The target is a Trm112 family protein from Flavobacteriales.

Target sequence: MQKLMLNKLCCPMDKSELHIEIYKEDETGEVLEGMMTCPDCKRYYPIIYSIPIMTPDDYRQKELEAPMLKRWGLEMDASKPETFQLASSSHVAIEK

Starting binder sequence: GFDLKKFFKALKKVIKKIEKYVEKEKLSDNERIVLIFKSLPSKDGGKFKLVLILIIFDPKNPGKYRVITIKAKVENGKIIIEIEIN

All structures and changes in binding described here come from prediction, not measurement.

The first round mutates the binder's first strand with I33L, V34W and F37H. I33 pairs with the backbone of target K8 and C10, V34 touches target P12, and F37 covers target P52, I53 and M54. Predicted binding is much weaker. L33 keeps the pairing and W34 adds contacts, but H37 touches only target T55, so lost hydrophobic cover is a likely cause. The starting design remains the current lead.

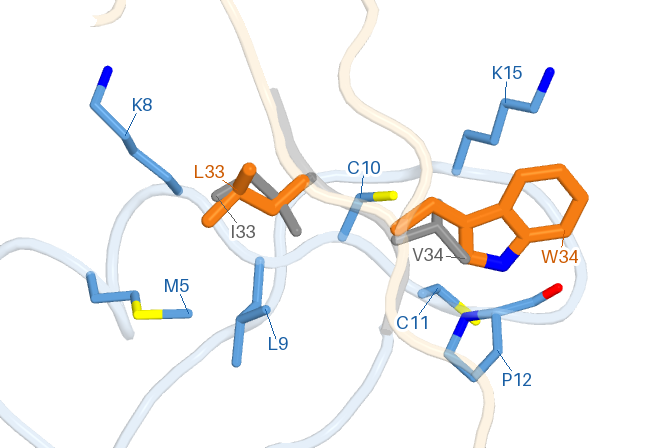
I33L and V34W near target K8, C10 and P12, with old side chains gray, new ones orange and target residues blue. In every panel, a dashed line is a polar contact in that particular model; the text follows the consensus of the predictions, so the two can differ.

Next come F2S, F7L and F57Y. Only F57 has steady contacts, with target C10 and K15. The round is predicted to be damaging. Y57 keeps K15 but loses C10, perhaps because its hydroxyl suits that spot poorly.

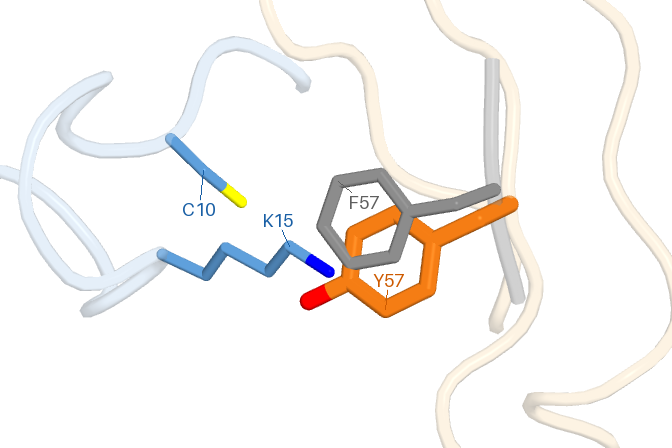
F57Y beside target C10 and K15.

Round three combines F8Y, E19G and R32K. F8 lies against target Y49 and I51, E19 touches target M1 and M5 and hydrogen-bonds to Q2, and R32 forms a salt bridge with target E17. These mutations are predicted to diminish binding sharply. Y8 and K32 keep those partners, whereas G19 only grazes M5. Glycine may cost both contacts and helix stability.

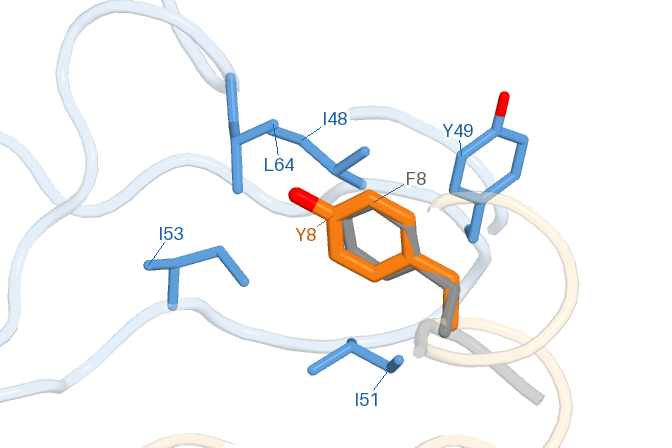
F8Y among target Y49, I51 and L64.

I15M, E19D and I36V follow. I15 brushes target M1 and I51, E19 meets the target's N-terminus, and I36 touches target P12. The combination is predicted to be deleterious. M15 settles against I51 and V36 shifts to target P56, but D19 loses the hydrogen bond to Q2, probably because aspartate is too short.

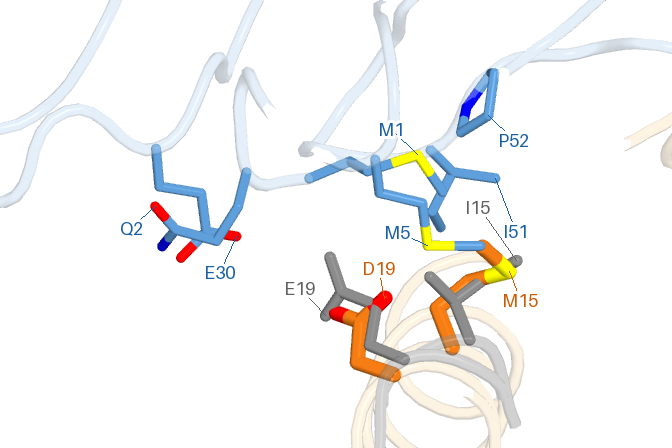
E19D and I15M near target M1, Q2, M5 and I51.

Round five tests F2I, R32H and F57D. F2 has no steady partner, while R32 and F57 both touch target C10. Predicted binding is far weaker. D57 gains a salt bridge to target K15 but leaves C10, and H32 loses the bridge to target E17. The new charge pair seems a poor substitute for the aromatic contact.

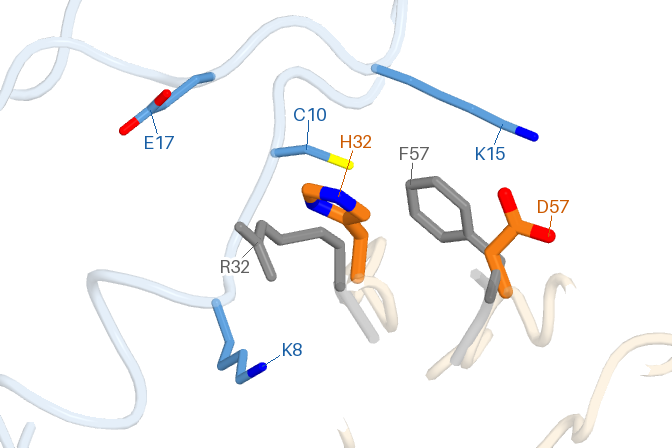
R32H and F57D with target K8, C10, K15 and E17.

The next mutations are V22K, L27K and S39Q. V22 touches target M5, L27 rests against target K8, and S39 skims target Y59. They are predicted to diminish binding. K27 leaves the interface, and binder S28 and E31 lose their backbone hydrogen bonds to K8. Added positive charge near that lysine may unsettle the loop.

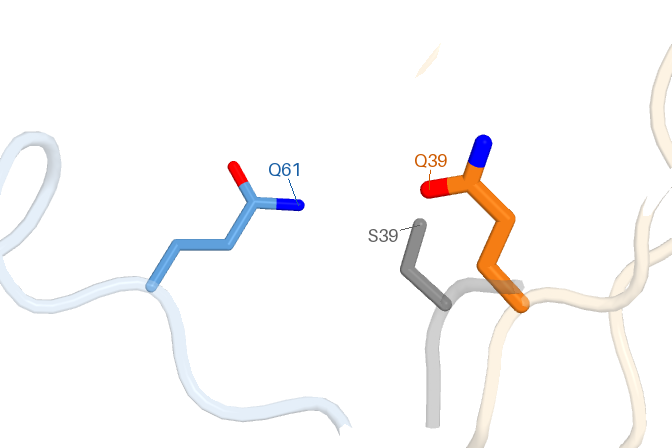
S39Q beside target Q61.

K16N, L27W and I36M alter a salt bridge to target E30 and contacts with target K8 and P12, respectively. Predicted binding is weaker. M36 retains P12, but N16 and W27 have no steady partners. Since binder K12 takes over the bridge to E30, the lost loop contact is the likelier problem.

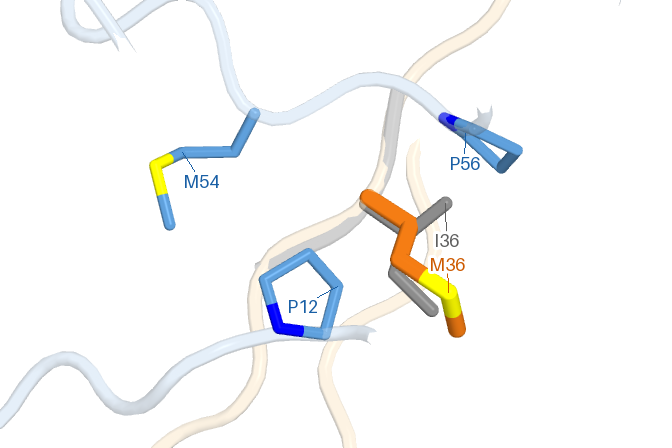
I36M near target P12, M54 and P56.

Round eight brings F7W, R32V and L35S. F7 has no regular contact, R32 reaches target K8, C10 and E17, and L35 touches target M54. The set is predicted to be severely damaging. No reliable bound arrangement emerges, so there are no new contacts to explain the result.

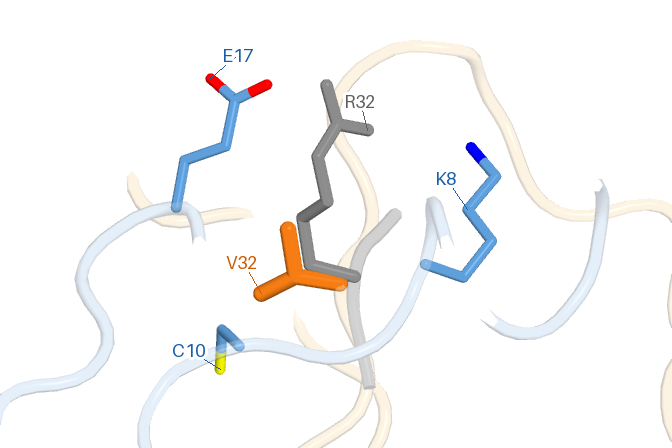
R32V with target K8, C10 and E17.

L11A, K16E and K38N come next. L11 touches target I51, K16 pairs with target E30, and K38 grazes target T55 and Y59. The round is predicted to be neutral, and the current lead stays. A11 still reaches I51, N38 remains peripheral, and E16 loses the salt bridge, which therefore looks dispensable.

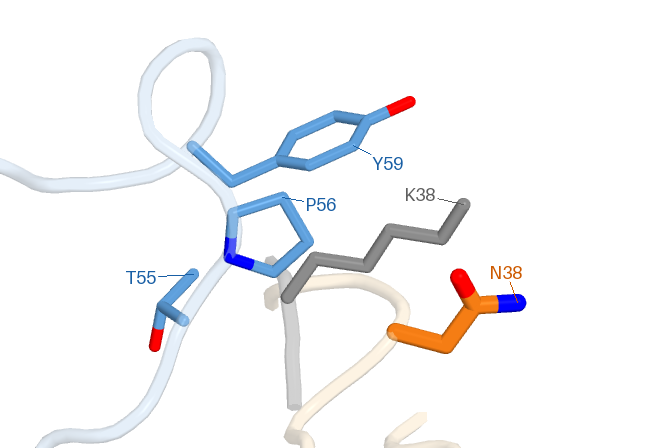
K38N near target T55, P56 and Y59.

Round ten makes K12Q, R32K and K38L. K12 lightly touches target Y49 and its neighbors, R32 bridges to target E17, and K38 sits near target T55. These are predicted to be tolerated, without displacing the current lead. Q12 hydrogen-bonds to the Y49 backbone, L38 meets target P56, and K32 keeps target C10 but loses the bridge. Lysine can apparently serve at 32, which shifts suspicion in round three toward F8Y and E19G.

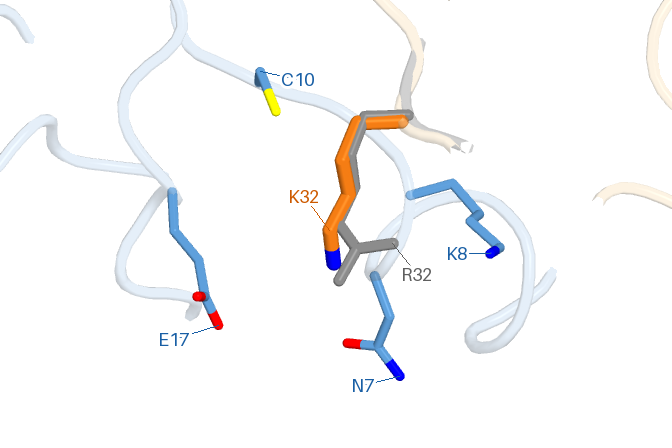
R32K beside target K8, C10 and E17.

Then come L11M, I15F and L54G. L11 contacts target I51, I15 only brushes target M1 and I51, and L54 has no steady partner. The round is predicted to boost binding, and all three mutations enter the current lead. M11 keeps I51, G54 makes no contact, and F15 spans target M1, M5 and P52. The ring plausibly fills a hydrophobic space that isoleucine and methionine leave open, though its effect is not isolated.

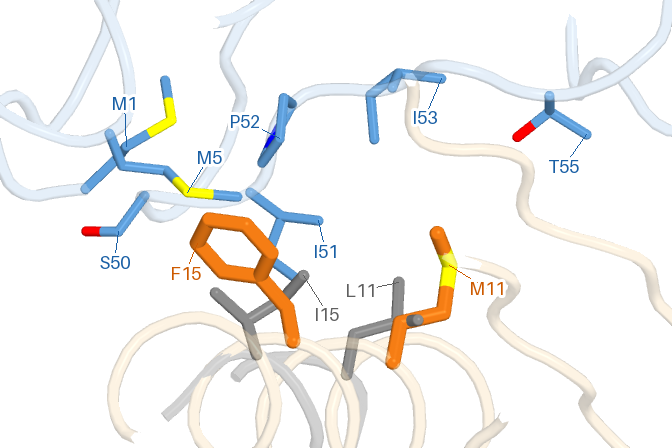
I15F and L11M among target M1, M5, I51 and P52.

Round twelve applies M11R, K12E and F57L. M11 and K12 both touch target I51, and F57 meets target C10 and K15. Predicted binding is weaker. R11 and E12 keep I51, although a charge at 11 may suit this nonpolar surface badly. L57 loses C10, as tyrosine and aspartate did.

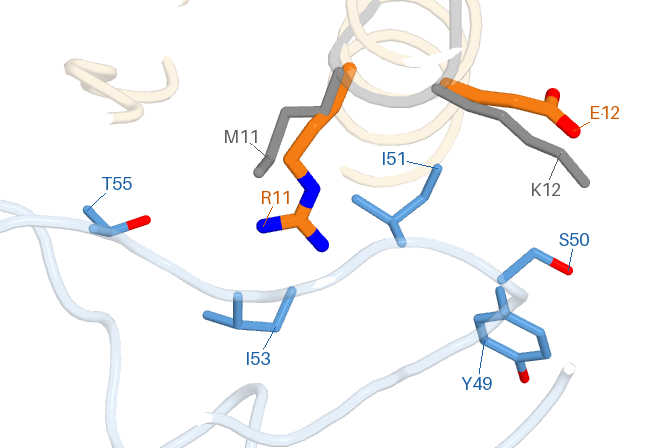
M11R and K12E near target Y49, I51 and I53.

E19I, I33Y and V34A follow. E19 hydrogen-bonds to target Q2, I33 lies against target M5, K8 and L9, and V34 touches target C10 and P12. The mutations are predicted to be deleterious. Y33 adds a hydrogen bond to the M5 backbone, but I19 loses Q2 and A34 loses C10. Binder F15 and L35 also leave M5, suggesting that tyrosine crowds its neighbors.

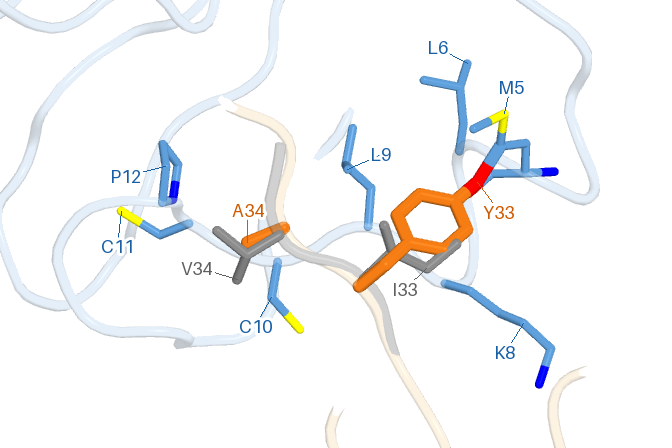
I33Y and V34A with target M5, K8, L9, C10 and P12.

Round fourteen tries F15L, V22T and L27T. F15 spans target M1, M5 and P52, V22 touches M5, and L27 meets target K8. They are predicted to diminish binding greatly. T22 keeps M5 and T27 hydrogen-bonds to K8, while L15 trades M5 for target I51. All three side chains shrink or become more polar, so reduced hydrophobic burial may be responsible.

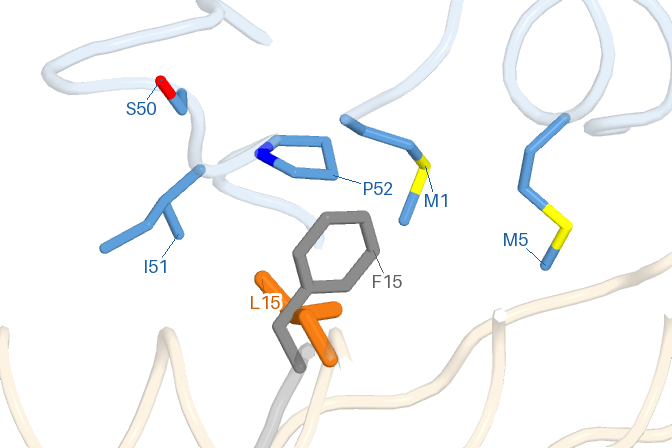
F15L near target M1, M5, I51 and P52.

Next are E19D, R32N and F37L. E19 engages target Q2, R32 touches target K8 and C10, and F37 contacts target I51 and T55 while pairing with the M54 backbone. Predicted binding is much weaker. D19 loses Q2, N32 keeps only C10, and L37 retains only the backbone pairing. Each replacement probably lacks the original's reach.

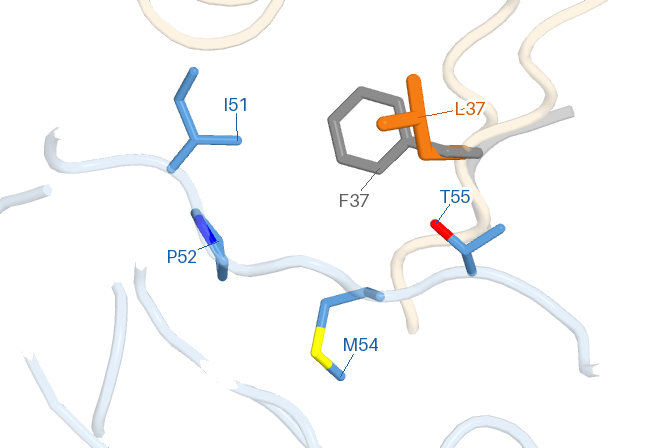
F37L beside target I51, M54 and T55.

Round sixteen introduces F8L, L35P and S39L. In the current lead, F8 touches target L64, L35 contacts target M5, L9 and M54, and S39 skims target Y59. The set is predicted to be advantageous and becomes the current lead. L8 reaches target Y49 and I51 as well as L64, L39 rests against Y59, and P35 keeps only M54. Binder F7 and M11 also gain target T55, so a better-seated helix may contribute.

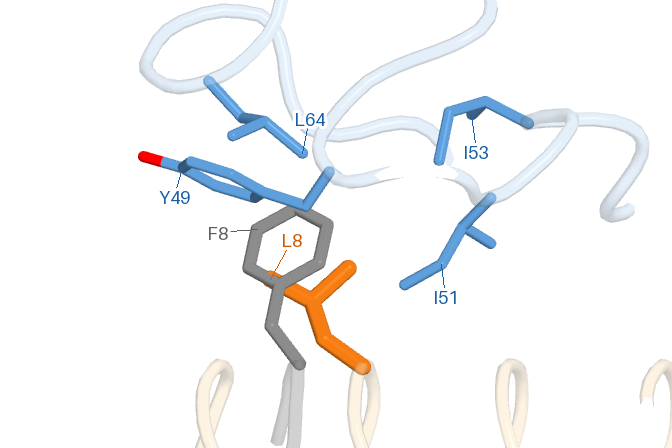
F8L among target Y49, I51 and L64.

L4S, I33M and F37S come next. L4 touches target Q61, I33 pairs with target K8 and C10, and F37 covers target M54 and T55. The round is predicted to be highly damaging. The complex cannot be modelled reliably, leaving the cause uncertain, though the two serines remove considerable hydrophobic surface.

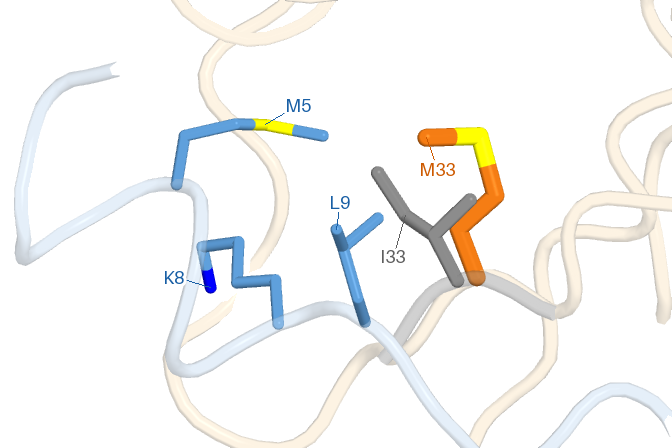
I33M near target M5, K8 and L9.

The best design overall comes from round sixteen and carries F8L, L11M, I15F, L35P, S39L and L54G.

Its sequence is: GFDLKKFLKAMKKVFKKIEKYVEKEKLSDNERIVPIFKLLPSKDGGKFKLVLIGIIFDPKNPGKYRVITIKAKVENGKIIIEIEIN

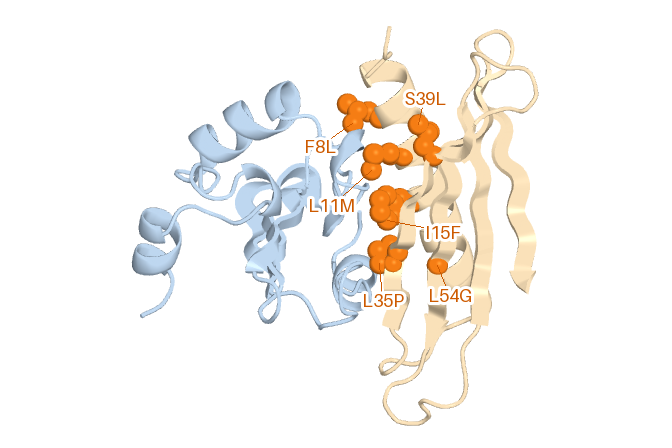
The whole final complex, with the target pale blue, the binder pale orange and side chains that differ from the start as orange spheres.

The predictions favor a binder whose first helix and first strand cover the target's nonpolar surface. On the helix, they favor leucine at 8 and methionine at 11 against target I51, phenylalanine at 15 against target M1 and P52, and glutamate at 19 to reach the target Q2 backbone. On the strand, they favor a long basic residue at 32 near target C10 and E17, isoleucine at 33 pairing with target K8 and C10, phenylalanine at 37 over target M54 and T55, and leucine at 39 against target Y59. Phenylalanine at 57 helps cover target C10.

The predictions disfavor shortening residue 19, removing the basic side chain at 32, disturbing the loop at L27, and replacing the phenylalanines at 15, 37 or 57, whereas positions 16 and 38 look permissive. Because every round changes several residues together, these preferences remain inferences.